The target is a thioredoxin family protein from Chitinimonas.

Target sequence: MTERVLLTLFGREYCGLCQQMREELHLLAPDLNLDVIWFDIDDDDAVEARYTEMVPVLTGLGDEVICFYHLDRYKLEAYLARQSLG

Starting nanobody, numbered sequentially along the chain: QVQLVESGGGLVQAGGSLRLSCTASGRPSSIHRWAWFRQAPGKEREFLATVFVSPGQTYYMDSVKGRFTISRDKGKNTVYLQMDSLKPEDTAVYYCTATDLAYPSSEYWGQGTQVTVSS

A model of the two together, with the target as the first chain:
């Protein structure tokens, strides 16, 4: 069984760029074998303080930032390639 | 600096249960996410489950969903993995990880604990 790659999207419900990236990731997830967790940064004061001016922020494990504001497919695919080698 | 120590591994019969523990020491004030991984001999490391500290949201890979439960002890900087209905295929070294907001792109890893499930 091929293991899915887990990503986290930090954002806010009433953030247009956040919902756009969320939708783009939903469409890509089957082809790229992704599981994307949505995290509303307003649910945690420390997370909010860290990401409030960066949302949407797409991260991998260890909160490695892949991209923010707009989905960057090249950076996403580069991250995924490093996971398969590791 | 945070250090993670896993415990609770061992030998168990198929169908049995084990509870793994992982405790953070040092200054773990900004851990926001815990996870469990495992690695069997000759196989790639496998993500199993994660929990966010707030609001406590959990996520499980399909291979363990319904059998494994990740949970936290709020007062002790401790995460658990309750493993039920164990199978020989679950035999592996199990690793705890934690992600610290103070050190982005840094994960802390434990040294691992061996779980062996006999048929």
């Amino acid at each position: 069984m091929t293991e899915r790659v887990l990503l986290t999207l930090f954002g806010r419900e009433y953030c247009g760029l956040c919902q756009q990236m969320r939708e783009e990731l939903h469409l890509l997830a089957p082809d790229l074998n992704l599981d994307v967790i949505w995290f509303d940064i307003d649910d945690d004061d420390a997370v909010e303080a860290r990401y409030t001016e960066m949302v949407p922020v797409l991260t991998g494990l260890g909160d490695e930032v892949i991209c923010f504001y707009h989905l960057d497919r090249y950076k996403l695919e580069a991250y995924l390639a490093r996971q398969s080698l590791g | 600096q945070v250090q993670l120590v896993e415990s609770g591994g061992g030998l168990v019969q198929a169908g049995g249960s084990l509870r793994l523990s992982c405790t953070a020491s040092g200054r773990p004030s900004s851990i926001h996410r815990w996870a469990w991984f495992r690695q069997a001999p000759g196989k790639e490391r496998e993500f199993l489950a994660t929990v966010f500290v707030s609001p406590g949201q959990t996520y499980y890979m399909d291979s363990v969903k319904g059998r494994f439960t990740i949970s936290r002890d709020k007062g002790k900087n401790t995460v658990y993995l309750q493993m039920d209905s164990l199978k020989p295929e679950d035999t592996a070294v199990y690793y705890c990880t934690a992600t610290d907001l103070a050190y982005p792109s840094s994960e802390y890893w434990g040294q691992g604990t061996q779980v062996t499930v006999s048929s």

All structures and binding effects here are computed rather than measured, and they could be mistaken.

The first trial changes S to T at position 105 in the binder's CDR3, and predicted binding is about the same. S105 makes a backbone-to-backbone hydrogen bond with the target's G62, whereas T105 only grazes the target's R50. The binder's L101 and P104 also lose their packing against A46 and R50, respectively, so the contacts do not explain the even result. The starting design remains the running best.

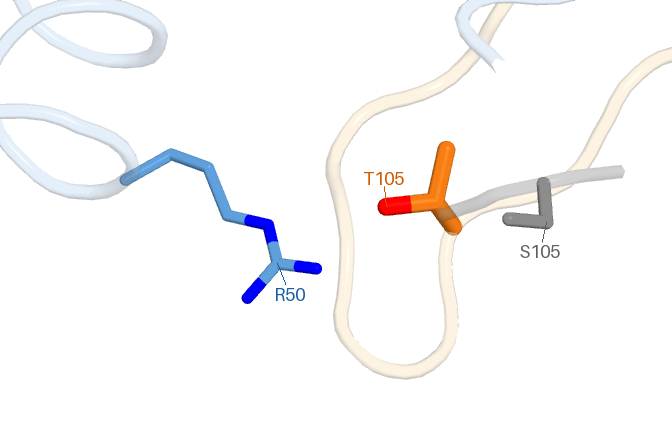
S to T at position 105 near the target's R50, with the old binder laid onto the new pose, the old side chain gray, the new one orange and the target blue. Throughout, dashed lines are the polar contacts of just the one model drawn; the description keeps to bonds found in a majority of the models.

R to F at position 33, T to D at position 50 and T to S at position 99, applied together, yield a much looser predicted binder. In the running best, R33 in CDR1 hydrogen bonds to the target's T8, T50 in CDR2 brushes L6 and I37, and T99 in CDR3 packs against G62 and D63. The variant has no reliable pose. Phenylalanine cannot make that hydrogen bond, and aspartate brings charge near hydrophobic side chains, but neither can be singled out.

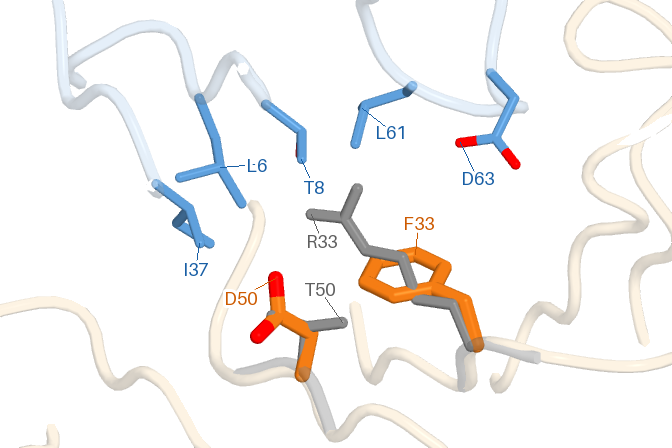
R to F at position 33 and T to D at position 50, laid onto the earlier pose near the target's L6, T8, I37 and D63.

In silico, L to V at position 101 should raise affinity. This CDR3 leucine rests on A46 and V47 in a target helix and hydrogen bonds through its backbone to R50. Valine packs against all of these residues, suggesting that a shorter, branched side chain fits the helix more snugly. The variant becomes the running best.

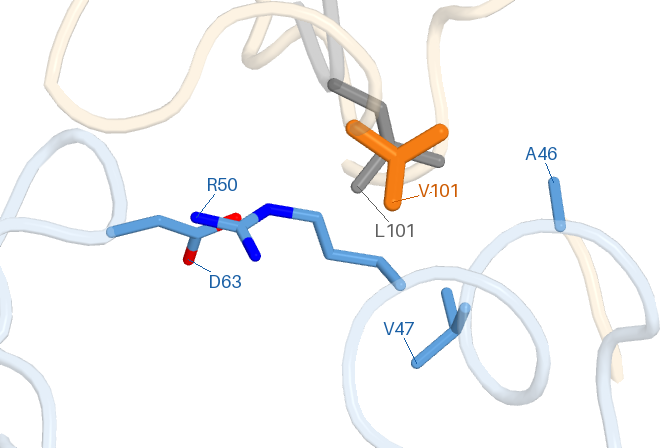
L to V at position 101 beside the target's A46, V47 and R50.

For F to L at position 52, Y to H at position 59 and S to D at position 105, the prediction is that binding falls sharply. In CDR2, F52 covers the target's I37 and F39, and Y59 also lies on I37, while S105 bonds to the backbone of G62. The variant cannot be placed with confidence. Shrinking both aromatic residues may leave the target's hydrophobic strand poorly covered, although the added charge could also contribute.

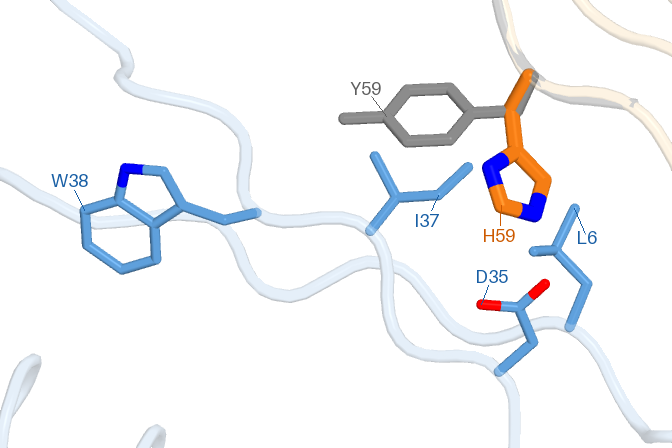
Y to H at position 59, laid onto the earlier pose near the target's L6, D35 and I37.

The next trial changes S to Y at position 54 and T to R at position 99, and the modelled hold becomes much looser. S54 in CDR2 hydrogen bonds to the backbone of the target's D43 and touches D44, while T99 sits against G62 and D63. No dependable pose emerges. Both replacements are far bulkier, so crowding at either site is plausible.

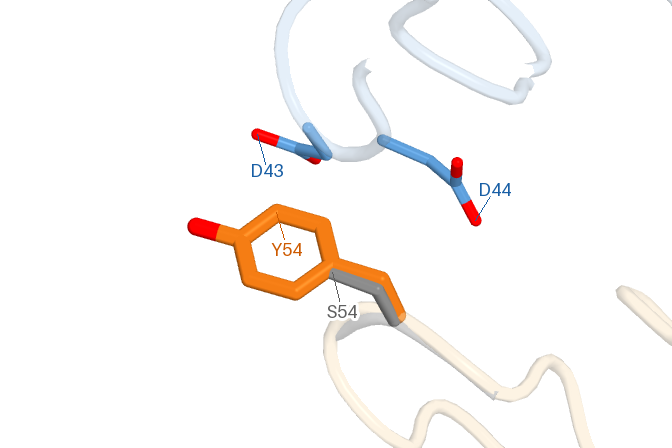
S to Y at position 54, laid onto the earlier pose near the target's D43 and D44.

With Y to R at position 59 and T to G at position 99, the predicted grip loosens greatly. These edits remove the ring that lies on the target's I37 and the side chain that meets G62 and D63. The variant's placement is uncertain, and either loss could be responsible.

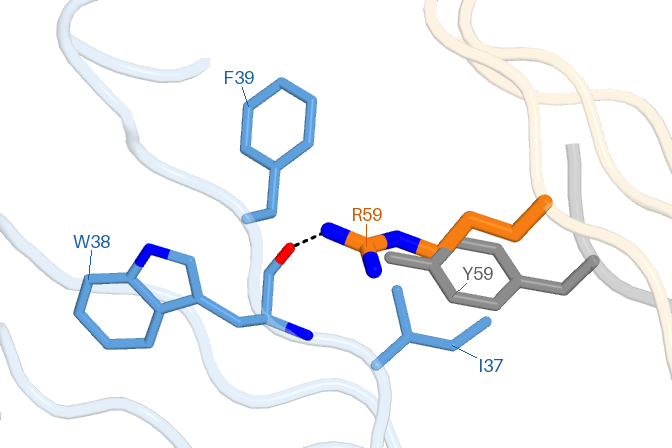
Y to R at position 59, with the target's I37, W38 and F39.

Compared with the running best, Y to V at position 59 alone is predicted to bind far worse. Tyrosine packs against the target's I37, whereas the valine variant finds no convincing pose. Hydrophobic character is evidently insufficient here, and the reach or breadth of the ring probably matters.

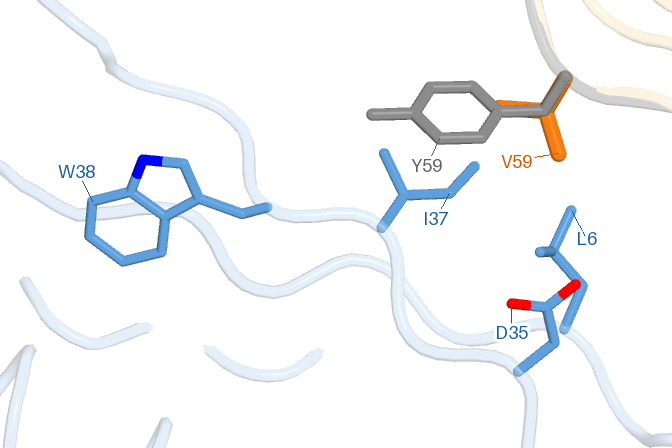
Y to V at position 59, laid onto the earlier pose near the target's L6, D35 and I37.

S to K at position 54 and P to N at position 55, applied together, yield a much tighter predicted binder. K54 gives up serine's hydrogen bond to the target's D43 backbone but stays against D44. Where proline only packed against D43, N55 also hydrogen bonds to it and reaches F39. Elsewhere, the binder's Q57 gains a hydrogen bond to the backbone of W38, and S105 loses its bond to G62. Replacing proline may let CDR2 settle along the target, though the two edits share the credit. Both enter the running best.

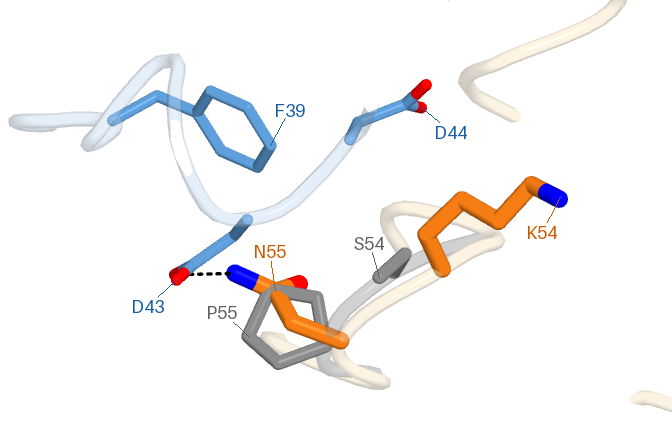
S to K at position 54 and P to N at position 55 beside the target's F39, D43 and D44.

In silico, R to N at position 33 with V to E at position 101 should lower affinity greatly. R33 now forms a salt bridge with the target's D63 as well as bonding to T8, and V101 packs on the helix at A46, V47 and R50. The variant lacks a trustworthy pose. Asparagine cannot supply the salt bridge, and glutamate probably suits the nonpolar A46 and V47 poorly.

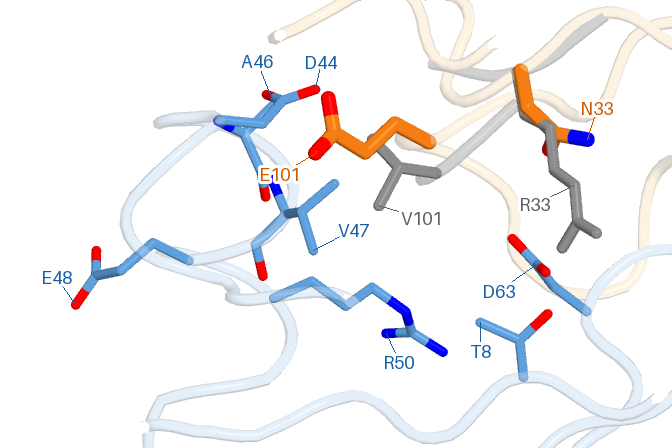
R to N at position 33 and V to E at position 101, laid onto the earlier pose near the target's T8, V47, R50 and D63.

For R to N at position 33, P to Y at position 104 and E to I at position 107, predicted binding is far down. Besides R33, the edits replace two CDR3 residues: P104, which skims the target's R50, and E107, which hydrogen bonds to the backbone of G62. Again no pose is secure. The arginine's loss is a recurring suspect, but it never occurs alone.

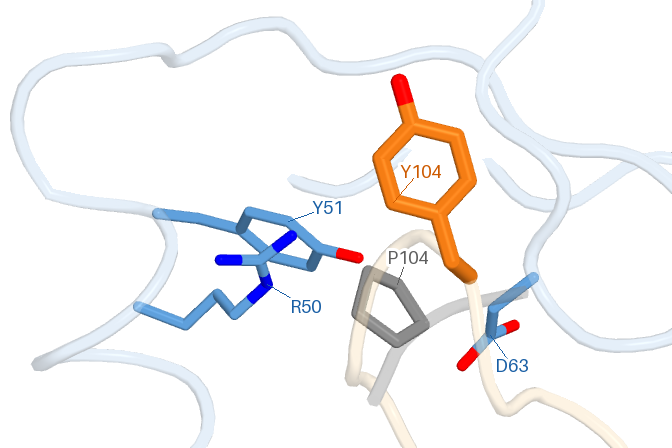
P to Y at position 104, laid onto the earlier pose near the target's R50, Y51 and D63.

The next edit is K to R at position 54, and the modelled hold is looser. Both side chains are positive and both lie against the target's D44, so the contacts do not account for the difference. The running best keeps lysine.

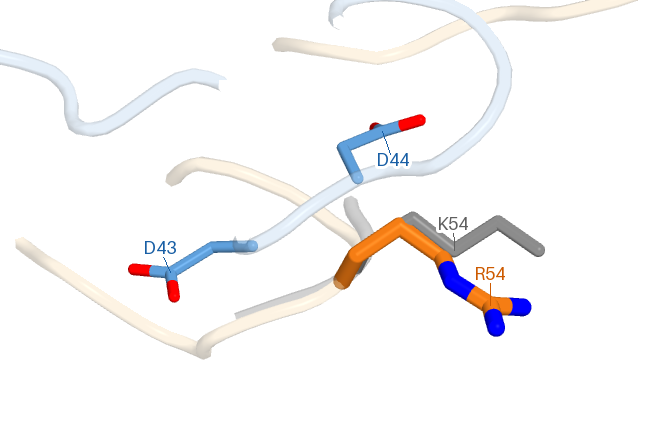
K to R at position 54 beside the target's D43 and D44.

With F to N at position 52 and N to F at position 55, the predicted grip loosens greatly. F52 covers the target's I37 and F39, while N55 touches F39 and hydrogen bonds to D43. The swap leaves no credible pose, perhaps because it sets an amide against hydrophobic residues and a nonpolar ring against an aspartate.

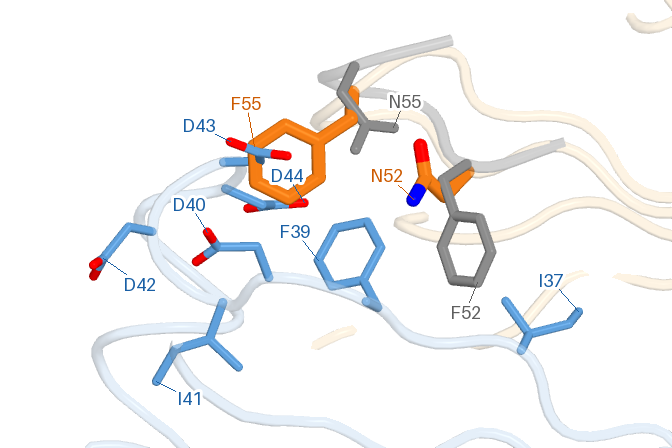
F to N at position 52 and N to F at position 55, laid onto the earlier pose near the target's I37, F39 and D43.

Against the running best, H to I at position 32, N to T at position 55 and T to D at position 99 give far worse predicted binding. H32 in CDR1 packs against the target's F10 and V47 and hydrogen bonds to D63, N55 bonds to D43, and T99 meets G62 and D63. The variant's pose is unresolved. Isoleucine cannot replace histidine's hydrogen bond, threonine may fall short of D43, and aspartate may repel D63.

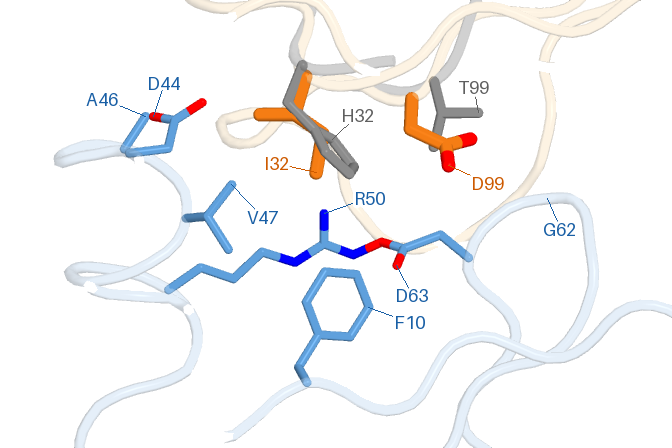
H to I at position 32 and T to D at position 99, with the target's F10, V47, G62 and D63.

K to G at position 54, T to V at position 99 and A to G at position 102, applied together, yield a tighter predicted binder. G54 replaces lysine's packing with a backbone hydrogen bond to the target's D44. V99, similar in shape to threonine, stays against G62 and D63. In CDR3, A102 had no lasting contact, but G102 bonds through its backbone to R50. The binder's F52 also reaches T8. Glycine's flexibility may bring both loops closer, although no edit is isolated. All three join the running best.

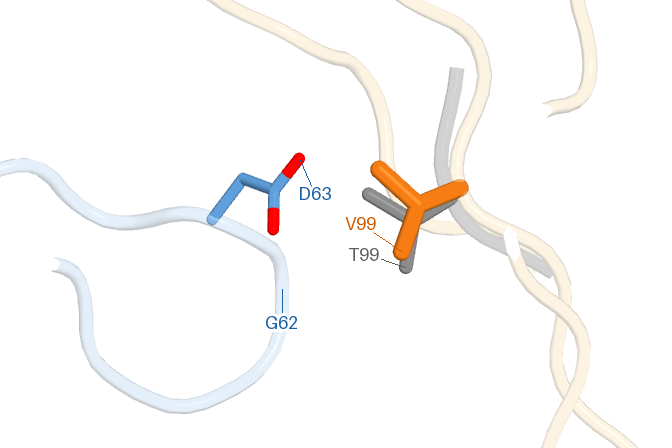
T to V at position 99 beside the target's G62 and D63.

In silico, F to Q at position 52 with Y to T at position 103 should lower affinity greatly. Q52 retains the target's F39 and bonds to the backbone of W38, but loses T8 and I37. In CDR3, Y103 packs against R50, which threonine hardly reaches. Although the binder's H32 gains contact with F39, G54 and Q57 lose their hydrogen bonds and N55 leaves F39. The new polar contact apparently cannot repay the lost packing and the disturbance to CDR2.

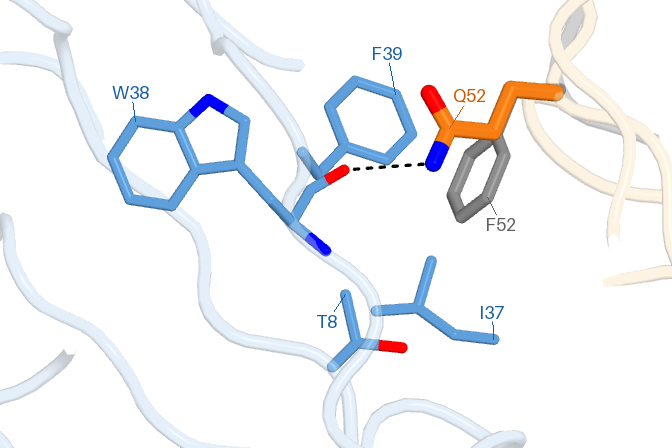
F to Q at position 52 beside the target's T8, I37, W38 and F39.

For Y to Q at position 59, predicted binding drops steeply. In the running best, tyrosine spans the target's L6, D35 and I37 and hydrogen bonds to D35. Glutamine keeps that bond and touches I37, but loses the packing against L6 and D35. Together with the valine trial, this suggests that the broad ring matters, since neither a polar tip nor a small hydrophobic group replaces it.

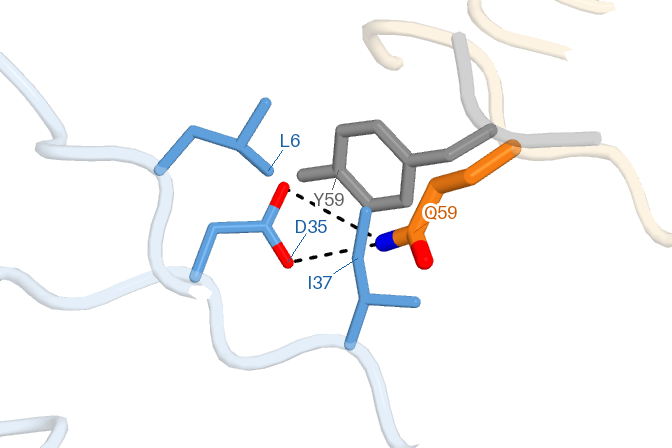
Y to Q at position 59 beside the target's L6, D35 and I37.

The next trial changes T to V at position 50, Y to L at position 59 and V to G at position 99, and the modelled hold is much looser. V50, like threonine, only brushes the target's I37. L59 keeps I37 but loses L6 and D35, and G99 leaves G62 and scarcely meets D63. The binder's framework E44 also approaches the like-charged E3 of the target. Thinner packing at positions 59 and 99 is a likely cause.

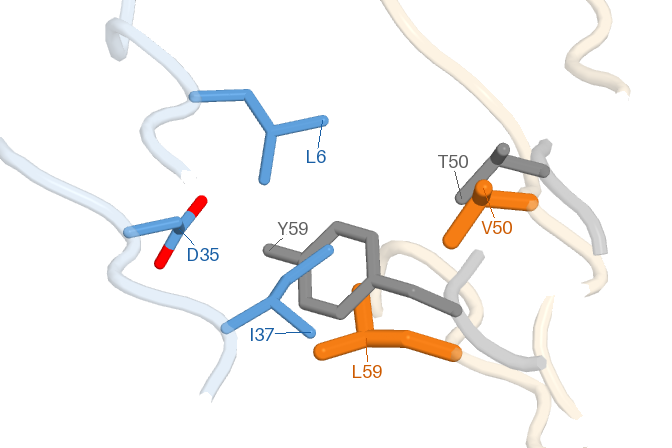
T to V at position 50 and Y to L at position 59 beside the target's L6, D35 and I37.

With N to D at position 55 and Y to R at position 103, the predicted grip loosens greatly. N55 hydrogen bonds to the target's D43 and Y103 rests on R50, whereas the variant has no reliable pose. Each edit puts a charge beside a like charge, so repulsion is a reasonable inference.

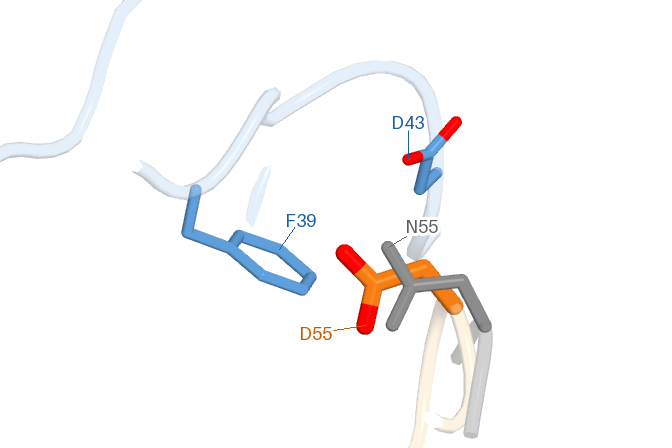
N to D at position 55, laid onto the earlier pose near the target's F39 and D43.

Compared with the running best, N to G at position 55 with Y to D at position 103 is predicted to bind worse. D103 stays against the target's R50 and adds a salt bridge. However, G55 loses F39 and the hydrogen bond to D43, and neighbouring G54 loses its bond to D44. Any benefit from the charge pair appears to be outweighed.

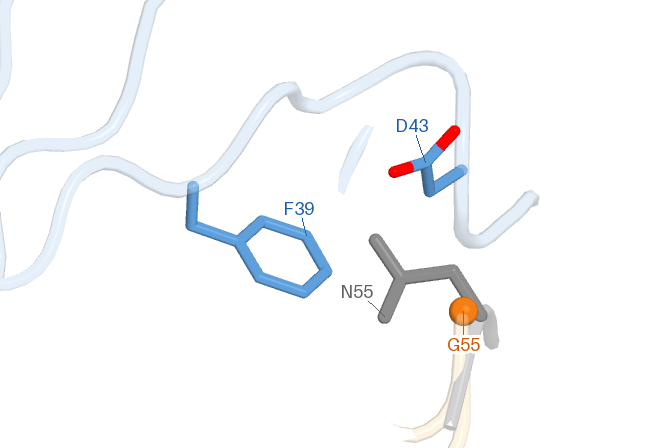
N to G at position 55 beside the target's F39 and D43.

The best design overall carries G54, N55, V99, V101 and G102. It is predicted to bind far better than the starting design, and its modelled interface is confident.

Final sequence: QVQLVESGGGLVQAGGSLRLSCTASGRPSSIHRWAWFRQAPGKEREFLATVFVGNGQTYYMDSVKGRFTISRDKGKNTVYLQMDSLKPEDTAVYYCTAVDVGYPSSEYWGQGTQVTVSS

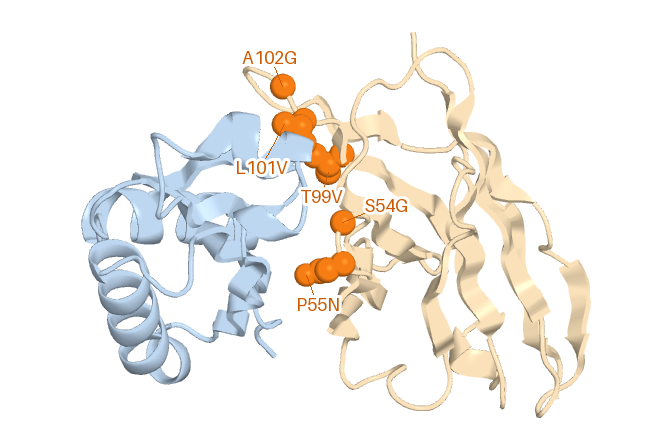
The final complex, with the target pale blue, the binder pale orange and the side chains that differ from the start as orange spheres.

The predictions favor a binder that covers this target's strands with aromatic side chains. The clearest case is Y59, against the target's L6, D35 and I37, supported by F52 over T8, I37 and F39 and by framework F37 and F47 on L61 and L6. Around the target's acidic residues they favor hydrogen bonding and complementary charge, with H32 and R33 at D63, N55 at D43 and the backbone of G54 at D44. The binder's Q57 adds a bond to the backbone of W38. In CDR3 they favor compact, branched side chains, V99 against G62 and D63 and V101 against the helix, with G102 and Y103 engaging R50.

The predictions argue against replacing the ring at position 59. More tentatively, because those edits come in groups, they argue against polar residues at position 52, removing R33 or N55, and placing like charges beside the target's D43, D63 or R50.